# Nanobody variants against an Actinomycetota nuclear transport factor 2 family protein

Target sequence: MDDQALRALSDRLEIEAVLTRYAWAIDSKTFDGLDDVFAPDAFVDYTSAGGIKGDYPEVKAWLASVLPHFPAYQHFVTNKDIDVDGDTATSRSAFYNPMAQAADGGGVSLFFVGGEYHDKLTRTDKGWRITERIEKSVWTDGNVPAAPPA

Starting nanobody, numbered sequentially rather than by an antibody scheme: QVQLQESGGGLVQAGGSLRLTCALSERTSKFAKLGWFRQPPGKEREFVASLNVHKEETHYTDSVKGRFTISRDNAENTLYLQMNSLKTEDTAVYYCAAALGAWGFGEKYYDYWGQGTQVTVSS

The two are predicted to dock like this:
Amino acid sequence: MDDQALRALSDRLEIEAVLTRYAWAIDSKTFDGLDDVFAPDAFVDYTSAGGIKGDYPEVKAWLASVLPHFPAYQHFVTNKDIDVDGDTATSRSAFYNPMAQAADGGGVSLFFVGGEYHDKLTRTDKGWRITERIEKSVWTDGNVPAAPPA
Amino acid sequence: QVQLQESGGGLVQAGGSLRLTCALSERTSKFAKLGWFRQPPGKEREFVASLNVHKEETHYTDSVKGRFTISRDNAENTLYLQMNSLKTEDTAVYYCAAALGAWGFGEKYYDYWGQGTQVTVSS
Repeated sequence: MDDQALRALSDRLEIEAVLTRYAWAIDSKTFDGLDDVFAPDAFVDYTSAGGIKGDYPEVKAWLASVLPHFPAYQHFVTNKDIDVDGDTATSRSAFYNPMAQAADGGGVSLFFVGGEYHDKLTRTDKGWRITERIEKSVWTDGNVPAAPPA
Repeated sequence: QVQLQESGGGLVQAGGSLRLTCALSERTSKFAKLGWFRQPPGKEREFVASLNVHKEETHYTDSVKGRFTISRDNAENTLYLQMNSLKTEDTAVYYCAAALGAWGFGEKYYDYWGQGTQVTVSS
């Protein structure tokens, strides 16, 4: 196997692992694990699902403030469309995120968020990292907190 | 440890104007949504206005549309409510609030609250 073919295979496998590491870090609430997913100067836009946008350190802090309020959730990151061009890459992935929240009157209610992550990635000396993530095509269902009235 | 403190309330004649200020202990960009609520005498607290901070989208209850304006100053850690053409029915204690997520506009969706400032509109 020539070195270019081996590098191309390694790049795709590593980018796949970055996307999977995101889901694991978020779902286990180990938010420092996101430092192995995002570049330190990455831009992240989660406003489509009612979040914030900004530099990765700000969005990391926001995730750590918000997500522990939910007793359970999972992020399934699938249908990955990865395009590598030398030391940069793009990825489009689907996500599906069932979330639990406390219900009025006790118990739990579920809501669901789905959509796409549109990512730009760069090879760094520590491996591939996301440099830009934009949520797009967000849909919700269940007892989801509504957006402000239009 | 997020703290919000309202100021700028007081007595004003009907038709007058007042600007409420909400000082936050954090930059406004750390929140997805900011809001103003009010509690009229003998009534439950009700929604007045909200600002989706990062989309720069505003919403108002029908009775204040065109008269009230919500805005913020991130450098000053401040949220404002400009109230024009005040009516006696606007008499209430006004509360500012901040939310980590922009998921709903009712008060249960806000994580942090001020202590309130009295606005009294006399005829």

None of these binders has been made or tested; all structures and binding effects are predictions.

## Y109→L

Binder Y109, in CDR3, rests against target P145. Replacing it with leucine is predicted to be severely damaging. The model finds no reliable placement for the variant, so leucine has no contacts to report. An aromatic ring stacks well on proline, and a shorter, branched side chain may be a poor substitute.

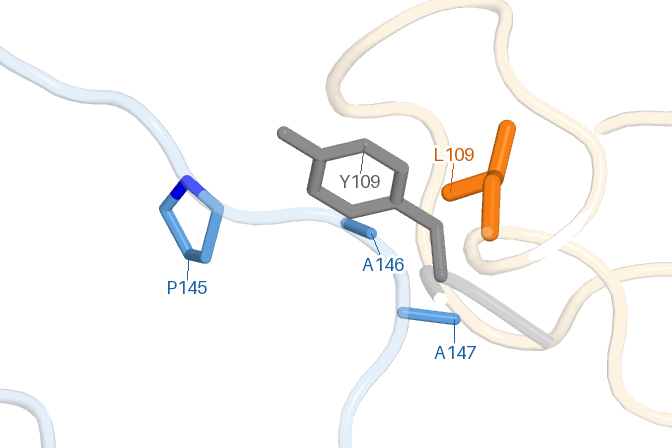
Y109→L near target P145, A146 and A147, with the old side chain in gray, the new one in orange and target residues in blue. Throughout, dashed lines are the polar contacts of just the one model drawn; the description keeps to bonds found in a majority of the models.

## H59→Q/W103→V

In the binder, H59 of CDR2 touches target P148, while W103 of CDR3 hydrogen-bonds to the backbone of target A49 and contacts G50, V66 and F70. This variant is far less likely to bind, by the model, and its position on the target is uncertain. Valine lacks both the broad ring and the NH donor of tryptophan, a plausible cause, although H59→Q could also contribute.

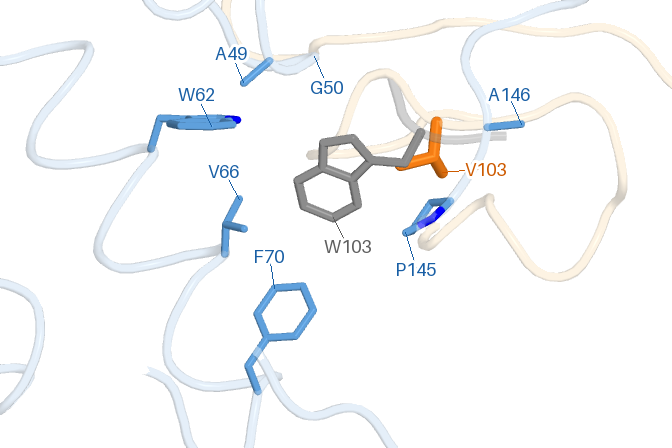
W103→V, overlaid on the parent pose, with target A49, G50, V66 and F70.

## W103→I/F105→Y

Binder W103, with its bond to target A49 and its nonpolar contacts, becomes isoleucine. Binder F105, which lies against target P148 and P149, gains a hydroxyl. The calculation strongly disfavors the pair and yields no dependable complex. Isoleucine is hydrophobic but cannot donate a side-chain hydrogen bond. This again suggests a need for tryptophan, though neither replacement of W103 is made alone.

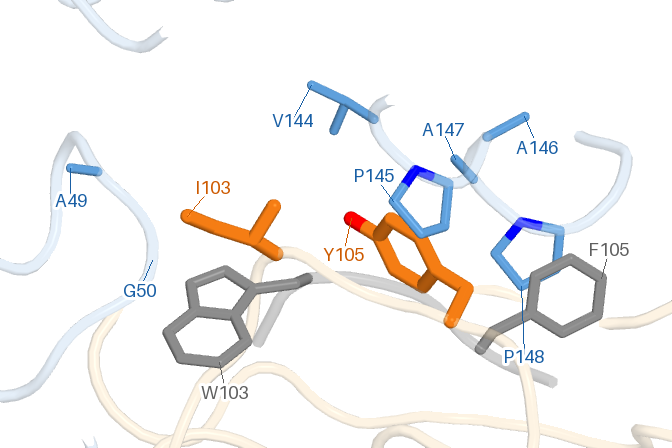
W103→I/F105→Y near target A49, G50, P145 and P148.

## S29→T/K55→R

Binder S29, in CDR1, only grazes target I52, and K55, in CDR2, leans on target T47. The variant underperforms in silico. T29 forms a hydrogen bond to target E58 and R55 keeps the T47 contact, but binder H59 leaves P148, and W103 loses both its A49 bond and its V66 contact. A new bond at the edge apparently does not repay the disturbance around W103.

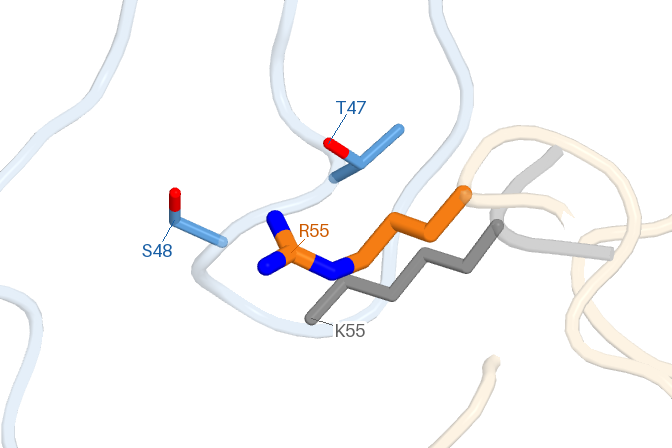
K55→R beside target T47 and S48.

## S50→G/L100→I

Binder S50, in CDR2, has no lasting contact with the target. L100, in CDR3, makes a backbone hydrogen bond with target W62 and sits against S65 and V66 on a helix. Together the mutations are predicted to be very damaging, and no convincing binding mode emerges. Isoleucine branches closer to the backbone than leucine and may fit the helix poorly, or glycine may loosen the nanobody's own structure.

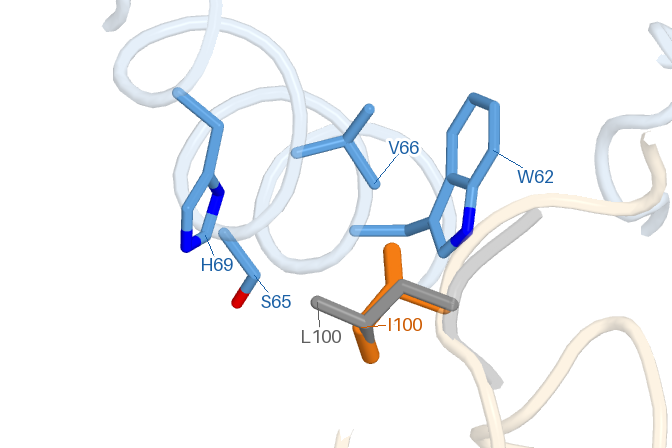
L100→I, superimposed on the parent pose, with target W62, S65, V66 and H69.

## L100→T/F105→D

These mutations put polar residues where binder L100 meets target W62, S65 and V66, and where F105 meets target P148 and P149. The variant falls far short of the parent sequence in silico. The model cannot place it with confidence. Both changes remove hydrophobic surface, and aspartate brings a charge that prolines cannot satisfy, so either could be responsible.

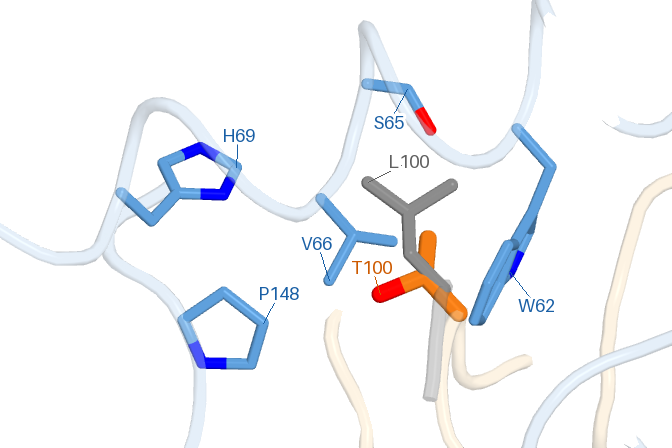
L100→T near target W62, S65, V66, H69 and P148.

## H59→Y

Binder H59, which contacts target P148, is exchanged for the larger tyrosine. By the model, binding becomes much less likely. No trustworthy pose is found. Tyrosine often suits proline, so the original contact does not explain this result, though crowding is possible. The starting design remains the parent sequence.

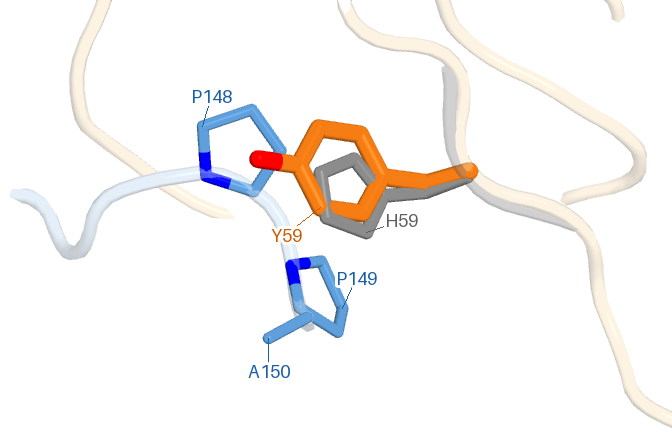
H59→Y, laid over the parent pose, with target P148, P149 and A150.

## G101→I

Binder G101, in CDR3, has no side chain and only brushes target G50. Isoleucine here is predicted to be highly advantageous, and the variant becomes the parent sequence.

I101 contacts target G50 and V66, and the pose shifts. Binder W103 gives up V66 and reaches target F111, Y109 picks up A146, and H59 leaves P148. The new side chain probably fills nonpolar space that glycine leaves empty between the target's loop and helix. It may also stiffen CDR3.

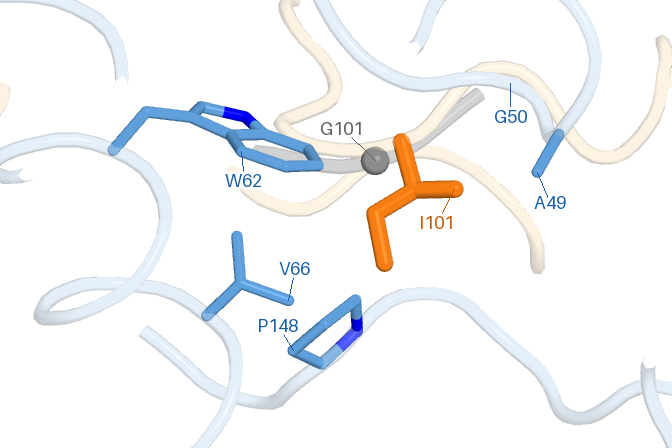
G101→I among target A49, G50, W62, V66 and P148.

## S29→T/K33→Q

Both binder positions are in CDR1: S29 lightly touches target I52, and K33 makes no persistent target contact. The calculation favors the pair, and both mutations are carried forward. T29 still only skims I52 and Q33 remains out of steady contact, so the contacts do not explain the gain. An effect on loop shape or overall charge is conceivable. S29→T also appears in the disfavored variant with K55→R, and its own contribution is unresolved.

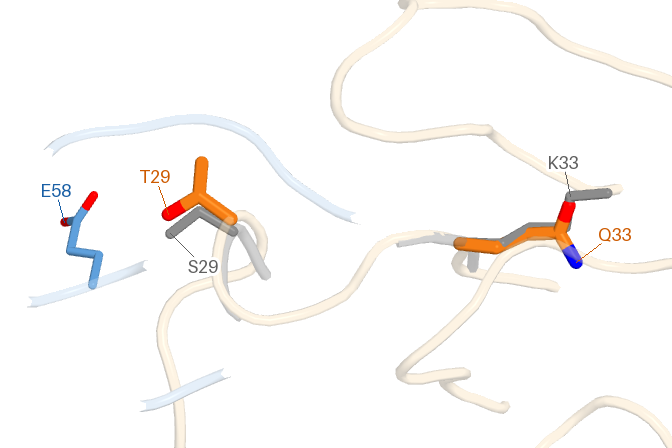
S29→T/K33→Q, shown with target E58.

## D111→S/Y112→F

Toward the end of CDR3, binder D111 has only faint contact with target A147, P148 and A150, and Y112 rests on A150. The variant outperforms the parent sequence in silico and replaces it.

S111 hydrogen-bonds to the backbone of target P148, while F112 keeps the A150 contact. Binder Y109 moves from A146 to V144, and H54 loses a backbone hydrogen bond with target K53 in this comparison. Serine can donate a hydrogen bond to a backbone carbonyl, which a charged aspartate cannot. That may explain the gain, but the two mutations are not separated.

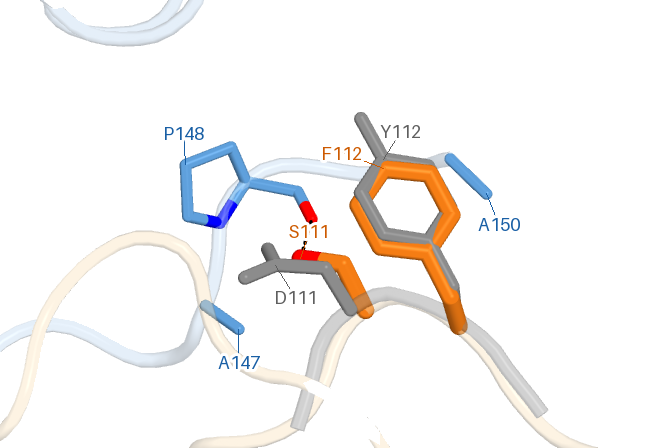
D111→S/Y112→F beside target A147, P148 and A150.

## L100→M

Binder L100 still has its backbone bond with target W62 and its contacts with S65 and V66. Methionine is predicted to be tolerated, with no real change, and the parent sequence keeps leucine. M100 retains the W62 bond and the V66 contact, though not S65. A flexible hydrophobic side chain of similar size seems to cover enough of the helix.

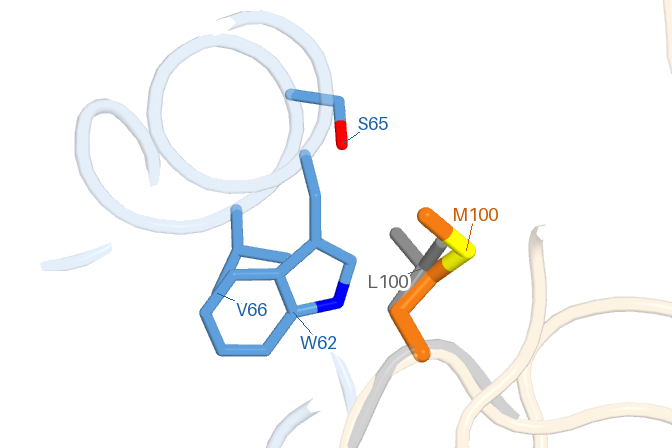
L100→M against target W62, S65 and V66.

## L100→T

Threonine now replaces binder L100 on its own, at the same site beside target W62, S65 and V66. The variant is less likely to bind, by the model. The backbone bond with W62 survives, but the contacts with S65 and V66 disappear. Taken with the methionine result, this suggests that the backbone bond is not sufficient and that the side chain needs the length and nonpolar surface to reach V66.

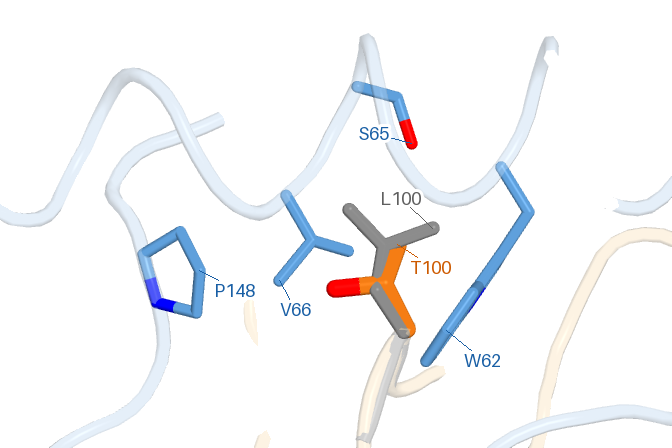
L100→T with target W62, S65, V66 and P148.

## Y109→N/F112→M

In the parent sequence, binder Y109 contacts target V144 and F112 contacts target A150. Removing both rings is disfavored by the calculation. N109 makes only a glancing contact with A146, and M112 has no stable partner. Binder I101 also loses a contact with target F70, and K108 loses its backbone-to-backbone bond with target A147. The replacements appear to hold the target's C-terminal stretch less well than the aromatic residues do.

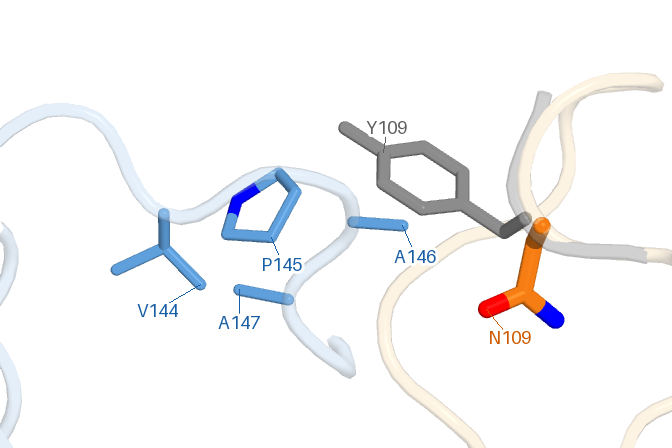
Y109→N near target V144, P145, A146 and A147.

## Y109→R/F112→Y

Binder Y109, against target V144, becomes arginine, and F112, against target A150, returns to tyrosine. The variant performs about as well as the parent sequence in silico and is not adopted. R109 hydrogen-bonds to the backbone of target P145 and Y112 maintains the A150 contact, although the bond between binder K108 and target A147 is lost. Arginine's long reach seems to let a polar contact stand in for ring packing, and either aromatic residue appears workable at 112.

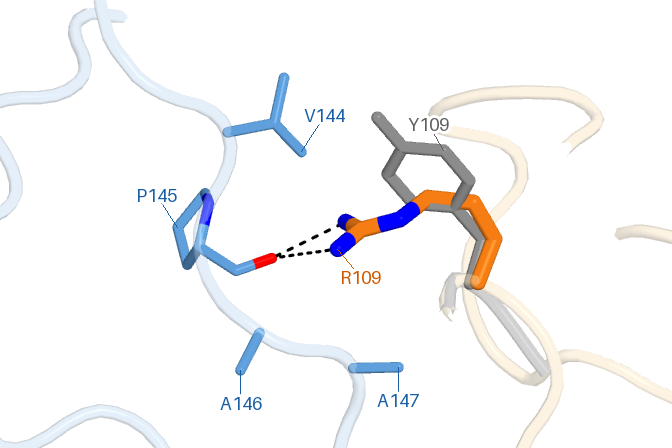
Y109→R alongside target V144, P145, A146 and A147.

## Y109→L/F112→H

The binder's rings at target V144 and A150 are replaced by leucine and histidine, respectively. The predicted damage is large. L109 scarcely reaches target P145, H112 has no consistent contact, and binder S111 loses its bond to P148. A new salt bridge between binder R27 and target E58 evidently does not compensate. Leucine at 109 is also strongly disfavored on its own in the starting design, which makes it a likely contributor, while the smaller, more polar histidine may add to the loss.

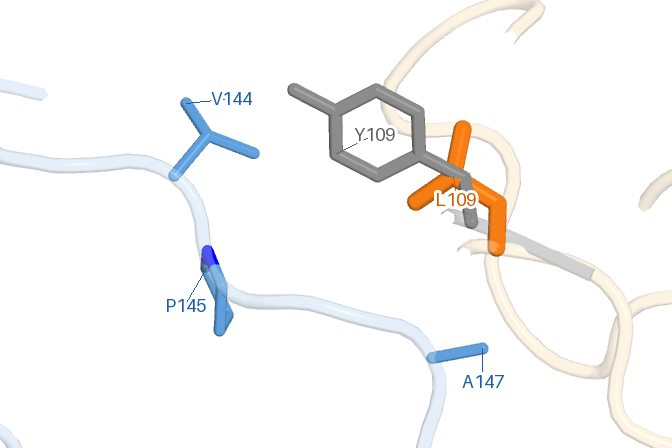
Y109→L near target V144, P145 and A147.

## F31→V/S111→L

Binder F31, in CDR1, makes marginal contact with target I52, and S111 bonds to the backbone of target P148. The variant underperforms the parent sequence in silico. V31 stays marginal at I52. L111 cannot form serine's hydrogen bond and instead contacts target A150, while binder F112 loses A150 and Y109 loses V144. The bulkier leucine may displace its neighbors, although an effect of F31→V cannot be excluded.

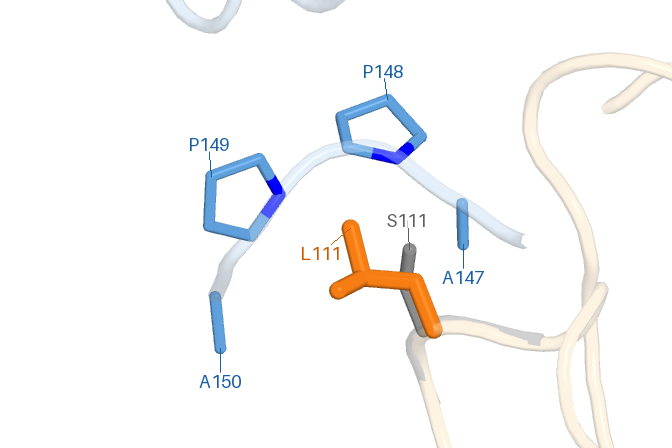
S111→L beside target A147, P148, P149 and A150.

## The final design and what the target wants

The best design carries S29→T/K33→Q/G101→I/D111→S/Y112→F. By the model it is far more likely to bind than the starting nanobody, and its interface is predicted with confidence.

Final sequence: QVQLQESGGGLVQAGGSLRLTCALSERTTKFAQLGWFRQPPGKEREFVASLNVHKEETHYTDSVKGRFTISRDNAENTLYLQMNSLKTEDTAVYYCAAALIAWGFGEKYYSFWGQGTQVTVSS

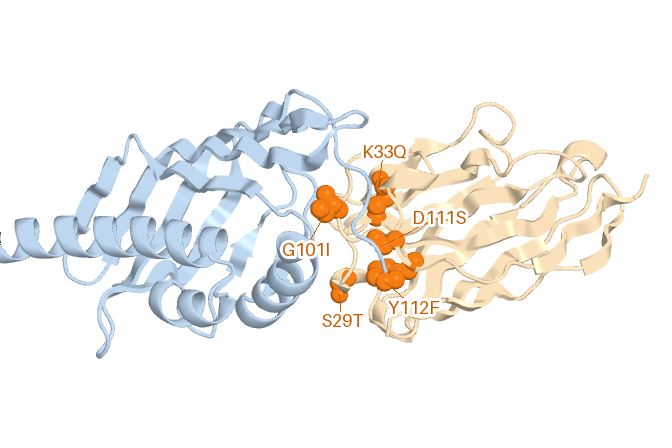
The final complex, with the target in pale blue, the binder in pale orange and the side chains that differ from the start as orange spheres.

The predictions favor an interface carried mainly by CDR3, with hydrophobic side chains around target V66 and F70. Binder position 100 suits leucine or methionine, which reach V66 while the backbone bonds with W62. Isoleucine at 101, contacting V66 and F70, gives the clearest gain from a single mutation. Binder A102 pairs backbone to backbone with target G50. W103 bonds to the A49 backbone and contacts target F70, F111, V144 and P145, and appears worth keeping, although it is only ever replaced alongside another residue.

Along the target's C-terminal stretch, the calculations favor rings and hydrogen bonds to the backbone: tyrosine or arginine at binder position 109, a small donor such as serine at 111, and phenylalanine or tyrosine at 112, with K108 pairing with A147. Outside CDR3, binder A32 touches target G51, H54 contacts T47, I52 and K53 and bonds to the K53 backbone in the final model, and K55 rests on T47.

The predictions argue against threonine at 100, leucine at 109 and, at least in the starting design, tyrosine at 59. On the weaker evidence of paired mutations, they also discourage aliphatic residues at 103, a bulky residue at 111, and methionine or histidine at 112. New polar contacts with target E58 do not rescue variants that lose CDR3 contacts.